The target is a DM13 domain-containing protein from Alphaproteobacteria.

Target sequence: MPTRRSFLTAAAGLAAAIPFASFAQSVKSGTFVGASGHTSSGGVALSGDTVSLLDDFRLDRAPDPKVAPGRDGYDPATLMGPRASRRGASSYALPAGIDAADYNEVWIWCEEFNVPLAVAKLS

Starting minibinder: SNEEMIEANETAQEMKIVINLAKGNVERAEKKGDPKAEKKAEEIKKIIKKLEKLAKKFDKSKDDKEKIEIAEKLEEVSIDARKDVKELIGLL

Computed backbone of the complex, before any changes:
């Protein structure tokens, strides 16, 4: 059970109790491998409306890296606007209308050159 | 100065990455077969060759002042390369 984790938890946002079963979302996770000659490692999780690069995430030097959930390939509709930090934990909100359940990958994509930098298959 | 040489080396390293990524887009354009994309790709290949010559001169130079000057030229030429690649991507 998370922090009070719970929850977010915290917040006075506990004003309306929401049953845990209503939030029982699967967390899909995976590990990056590099693409296009780049090296990458470390973990990622996709849950609900968030992609989380984990504390062990690493990507070598590359221009304009951005996060994009994929489904059997890169999906430009999911490309997130903020540039990703190339190492360490960070979180990115899914665009409106994108359902995490439909996605089985996370890409790190160079938008400037329109090429993959890394990909993680989720399970 | 030592700091100028650090910046010059970082520029040269970044330009090698830029060259590689630009080549990837040229290959995509050549596979697409659209004449407008192929024409832009040919323009980009000329700039890539210029960048490659400068990067090679940078690597072979043993003179710090010369390396700094080459790195400045690499940045200058890369402006044209990045503009042309952005235009090419819009055609793909």
């Amino acid at each position: 059970m998370p922090t009070r984790r719970s929850f977010l938890t915290a917040a006075a946002g506990l004003a309306a109790a929401i049953p845990f079963a209503s939030f029982a979302q699967s967390v899909k996770s995976g590990t990056f491998v590099g693409a296009s000659g780049h090296t990458s490692s470390g973990g990622v999780a996709l849950s609900g409306d968030t992609v989380s690069l984990l504390d062990d995430f690493r990507l070598d030097r590359a221009p304009d890296p951005k996060v994009a959930p994929g489904r059997d390939g890169y999906d430009p509709a999911t490309l997130m606007g903020p540039r990703a930090s190339r190492r360490g934990a960070s979180s990115y909100a899914l665009p409106a209308g994108i359902d995490a359940a439909d996605y089985n990958e996370v890409w790190i994509w160079c938008e400037e050159f329109n090429v993959p930098l890394a990909v993680a298959k989720l399970s | 100065s030592n700091e100028e040489m650090i910046e010059a080396n970082e520029t040269a390293q970044e330009m090698k990455i830029v060259i590689n990524l630009a080549k990837g887009n040229v290959e995509r354009a050549e596979k697409k077969g659209d004449p407008k994309a192929e024409k832009k790709a040919e323009e980009i290949k000329k700039i890539i060759k210029k960048l490659e010559k400068l990067a090679k001169k940078f690597d072979k130079s043993k003179d710090d002042k010369e390396k700094i000057e080459i790195a400045e030229k690499l940045e200058e030429v890369s402006i044209d390369a990045r503009k042309d690649v952005k235009e090419l991507i819009g055609l793909l």

All structures and outcomes here are computed rather than measured, with each edit's effect inferred from how a model rates the predicted interface.

## Variant 1: R82P

Binder R82, on helix 3, forms a salt bridge with target E112. If I had to sum up the prediction for R82P, it'd be far worse. The model cannot place this variant reliably; proline removes the charge and probably distorts the helix.

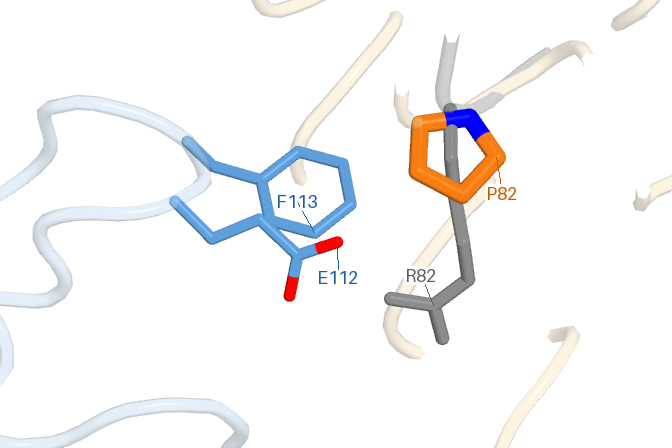
R82P overlaid on the template's pose near target E112 and F113, with the old side chain gray, the new one orange and target residues blue. Only one of the repeated predictions is pictured each time, with dashes for its possible hydrogen bonds; a bond that most other predictions lack is treated as absent in the text.

## Variant 2: V18E/R28K

On binder helix 1, V18 rests against target F113, and R28 hydrogen-bonds to the backbone of target N114. With V18E/R28K, predicted binding comes out much weaker than for the template, still the starting design. No dependable complex emerges, and this pair alone cannot tell us which edit is responsible.

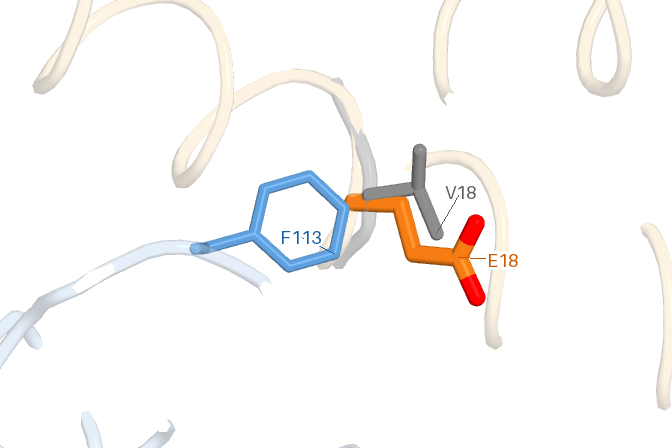
V18E overlaid on the template's pose beside target F113.

## Variant 3: R28K

Now only the arginine that reaches target N114 changes. Evaluated alone, R28K is predicted to bind more strongly, and it becomes the template. Lysine keeps the backbone hydrogen bond, so the contacts don't explain the gain. This does implicate V18E in the previous result, plausibly for pressing a charge against an aromatic ring.

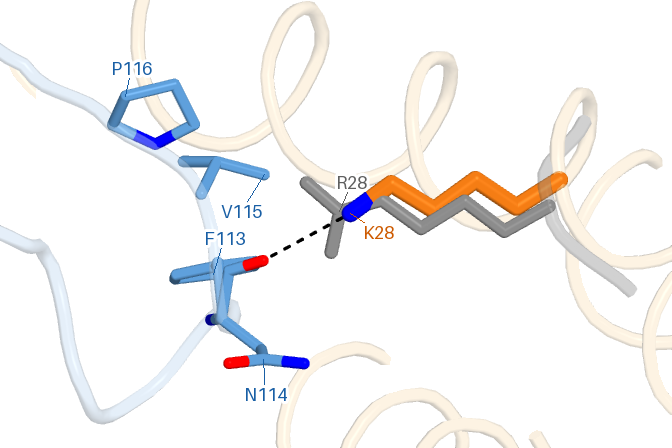
R28K with target F113, N114, V115 and P116.

## Variant 4: A22F

Binder A22, on helix 1, only grazes target F113. In short, the prediction for A22F is far worse. The binder has no convincing placement, and I suspect there is too little room for a ring.

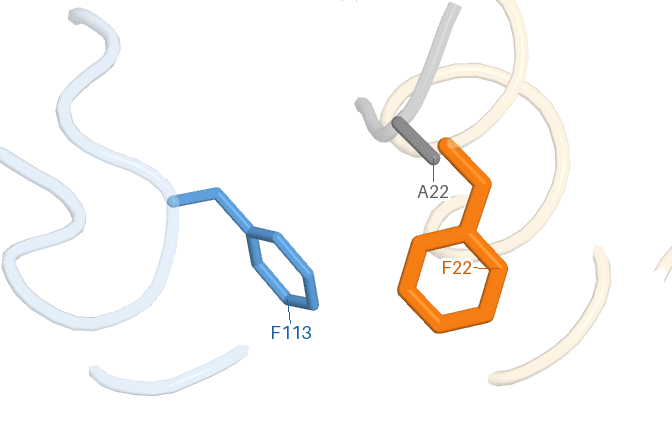
A22F beside target F113.

## Variant 5: N25H

Binder N25, on helix 1, hydrogen-bonds to the backbone of target F113. With N25H, modelled binding comes out weaker than for the template. Histidine keeps that bond and leans on F113, but binder K28 loses its bond to target N114. The bulkier ring may shift this end of the helix.

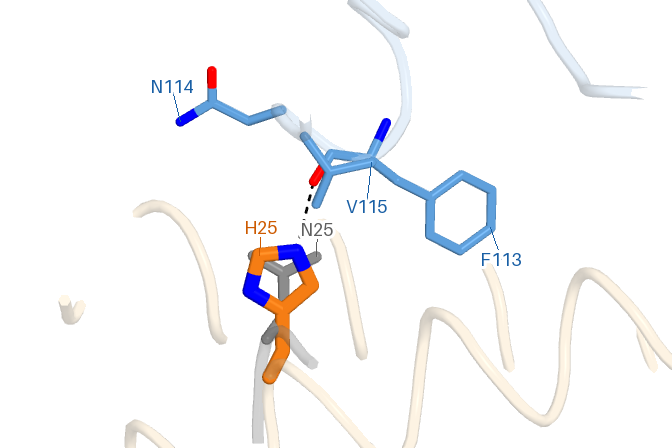
N25H with target F113, N114 and V115.

## Variant 6: I17S/A22S

On binder helix 1, I17 lies against target R61 and P63, while A22 skims target F113. Evaluated together, I17S/A22S gives stronger predicted binding, and both edits enter the template.

Binder S17 hydrogen-bonds to target H38, and S22 remains marginal. Binder E14 settles against target R61, A62 and P63, while K28 loses its bond to target N114. A smaller residue at 17 may let the helix sit closer, though neither edit is isolated here.

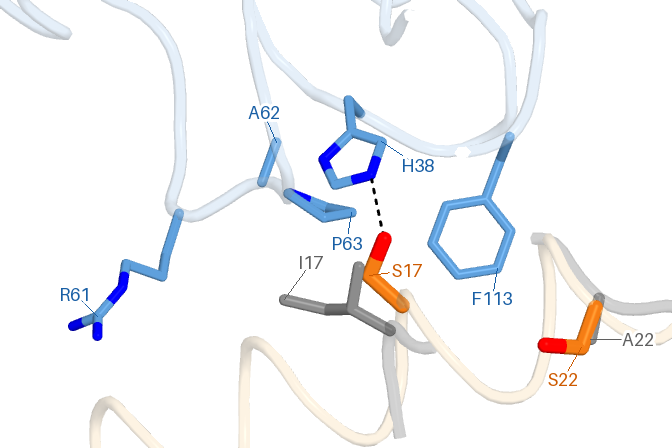
I17S/A22S with target H38, R61, A62, P63 and F113.

## Variant 7: V18Y

Binder V18 now nestles against target P63 and F113. My summary of the prediction for V18Y is much worse. The model finds no trustworthy arrangement. Taken with the glutamate result, this suggests a snug site suited to a compact, nonpolar side chain.

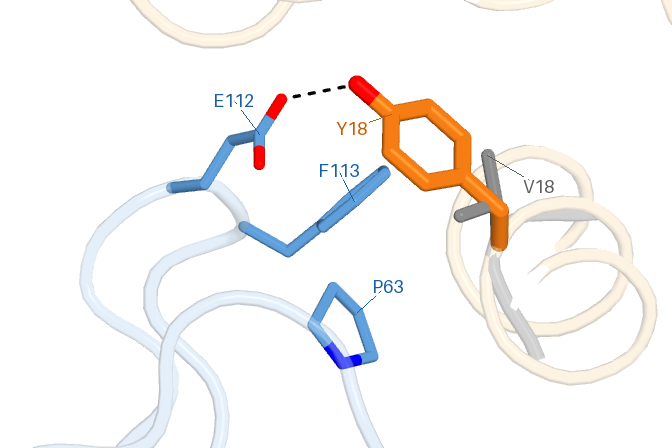
V18Y with target P63, E112 and F113.

## Variant 8: E10Q

Binder E10, early in helix 1, forms a salt bridge with target R61. With E10Q, computed binding comes out far weaker than for the template. The binder's position becomes uncertain. Glutamine is nearly the same size but neutral, so the charge is probably what matters.

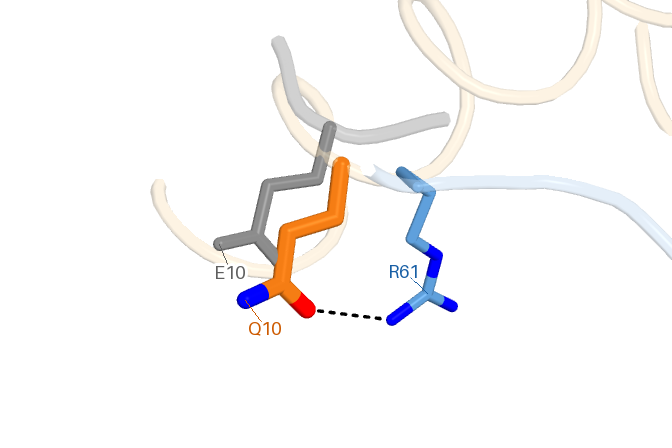
E10Q beside target R61.

## Variant 9: N25D

This edit replaces the binder amide that bonds to the backbone of target F113. On evaluation, N25D is predicted to bind far more weakly than the template. There is no reliable structure to inspect, but if asparagine donates to a backbone carbonyl, charged aspartate could not substitute.

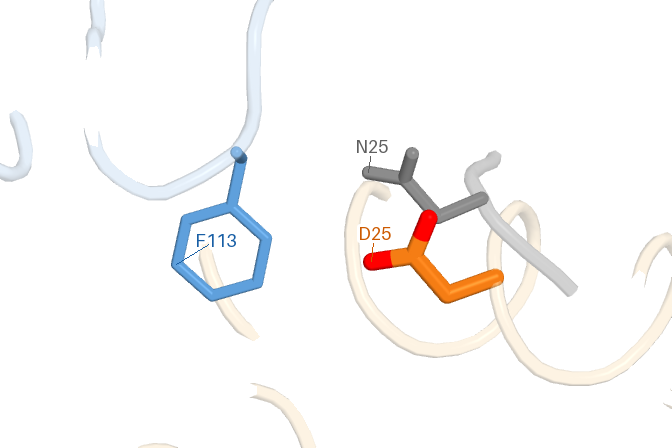
N25D beside target F113.

## Variant 10: Q13L/R82K

Binder Q13, on helix 1, brushes target R61, while binder R82 pairs with target E112 and rests on F113. In a word, the prediction for Q13L/R82K is better, and both edits carry forward.

L13 now lies against target R61, plausibly along the arginine's aliphatic stem. K82 retains the salt bridge and packs against target E112 and F113. Either edit could contribute.

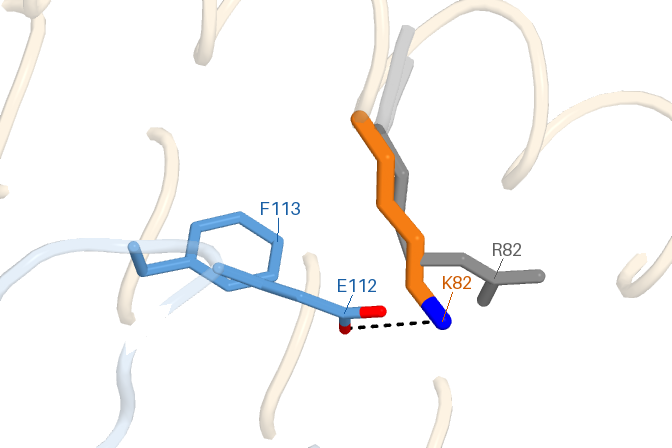
R82K with target E112 and F113.

## Variant 11: E14Y/K82M

Binder E14 lies across target R61, A62 and P63 and pairs with R61's charge; binder K82 contacts target F113 and pairs with E112. With E14Y/K82M, predicted binding comes out far weaker than for the template. No clear binding mode remains. Removing both charges is a likely cause, though I cannot apportion the loss or exclude tyrosine's bulk.

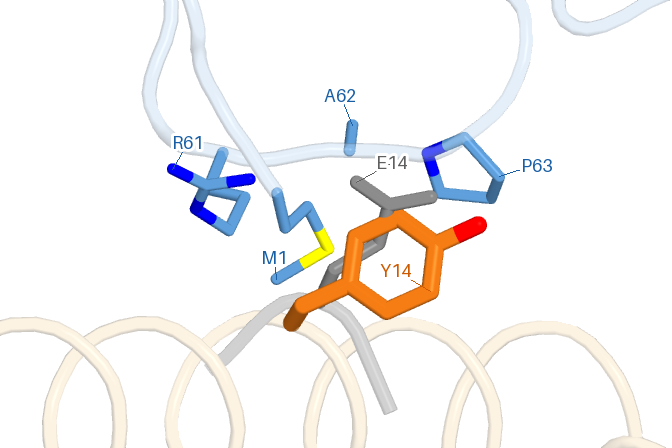
E14Y with target R61, A62 and P63.

## Variant 12: V85M

Binder V85, on helix 3, sits against target F113. Once evaluated, V85M is expected to bind more strongly than the template, and replaces it. Methionine has the same partner, so the contacts offer no clear explanation; its longer, flexible chain may fit the ring better.

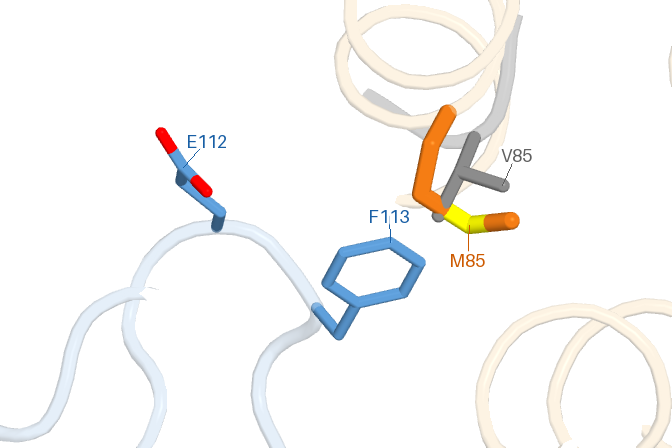
V85M with target E112 and F113.

## Variant 13: K82R

This edit restores arginine where binder K82 meets target E112 and F113. If I had to give the prediction for K82R one word, it'd be neutral, so the template keeps lysine.

The salt bridge survives, though the lysine's packing is lost, as is that of binder I89 against target N114. Either positive residue seems to serve, which hints that Q13L drove the gain in variant 10.

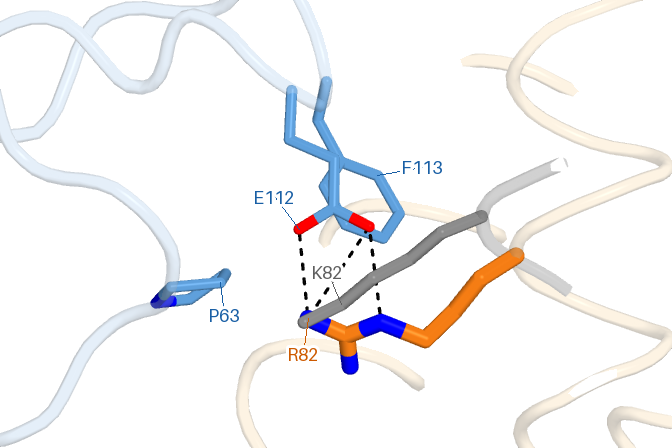
K82R with target P63, E112 and F113.

## Variant 14: M85R

Binder M85 makes a nonpolar contact with target F113. With M85R, modelled binding comes out much weaker than for the template.

R85 still touches F113 and forms a salt bridge with target E112, but binder K82 loses both of those interactions. Binder E10 also loses a salt bridge to target R86 while gaining packing against R61. The new arginine appears to compete with K82 while putting charge where a hydrophobic chain fits better.

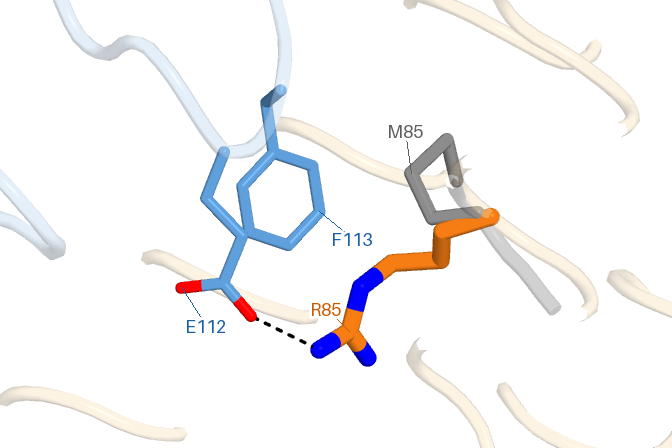
M85R with target E112 and F113.

## Variant 15: S22H/N25H

Binder S22 lies at the fringe of target F113, whose backbone bonds to binder N25. Evaluated as a pair, S22H/N25H is predicted to bind far more weakly than the template. The model cannot settle on a complex. Crowding would fit the A22F and N25H results, though each histidine's share is unknown.

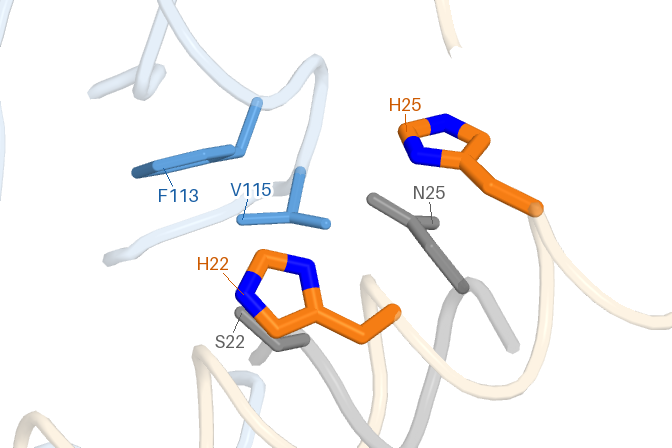
S22H/N25H with target F113 and V115.

## Variant 16: S17A

Binder S17 hydrogen-bonds to target H38. Summed up in a word, the prediction for S17A is worse, so serine stays. Alanine makes only glancing contact with target H38, R61, A62 and P63, and binder K82 slips off target F113. Small size alone seems insufficient; the hydroxyl probably contributes.

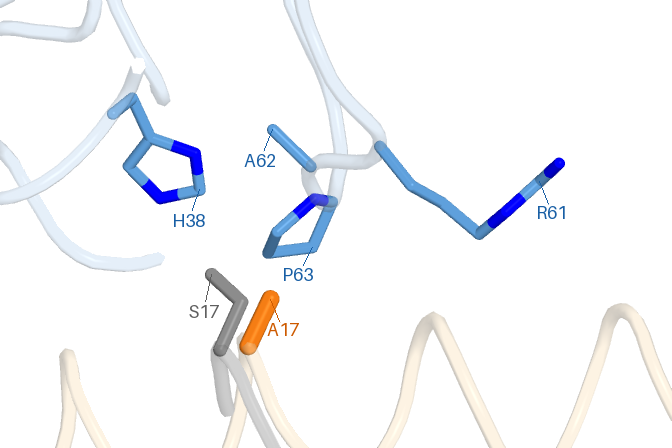
S17A with target H38, R61, A62 and P63.

## The resulting design

The best design is variant 12, which carries Q13L/I17S/A22S/R28K/R82K/V85M. Its interface is modelled with confidence, and its predicted binding is far better than the starting design's.

Final sequence: SNEEMIEANETALEMKSVINLSKGNVEKAEKKGDPKAEKKAEEIKKIIKKLEKLAKKFDKSKDDKEKIEIAEKLEEVSIDAKKDMKELIGLL

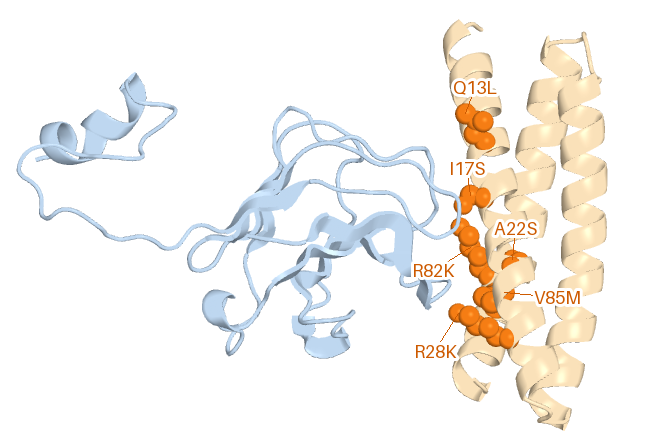
The whole final complex, with the target pale blue, the binder pale orange and side chains that differ from the start as orange spheres.

## What this target wants

The predictions favor a binder that surrounds target F113 with nonpolar side chains: compact V18 and L21 from helix 1, and M85 and I89 from helix 3. Beside these, they favor a small residue at binder position 22, asparagine at 25 for the F113 backbone, and lysine or arginine at 82 for target E112.

Along the target's R61–P63 loop, the preferred binder offers glutamates at 10 and 14 to pair with R61, and leucine at 13 to lie against it. Binder E10 also reaches target R86, and serine at 17 bonds to target H38. Binder N20 bonds to the backbone of target S36, although it, like L21 and I89, is never varied.

The predictions argue against bulk at binder positions 18 and 22, charge at 18, histidine or aspartate at 25, proline at 82 and arginine at 85. They also disfavor giving up the charge at 10 or the hydroxyl at 17.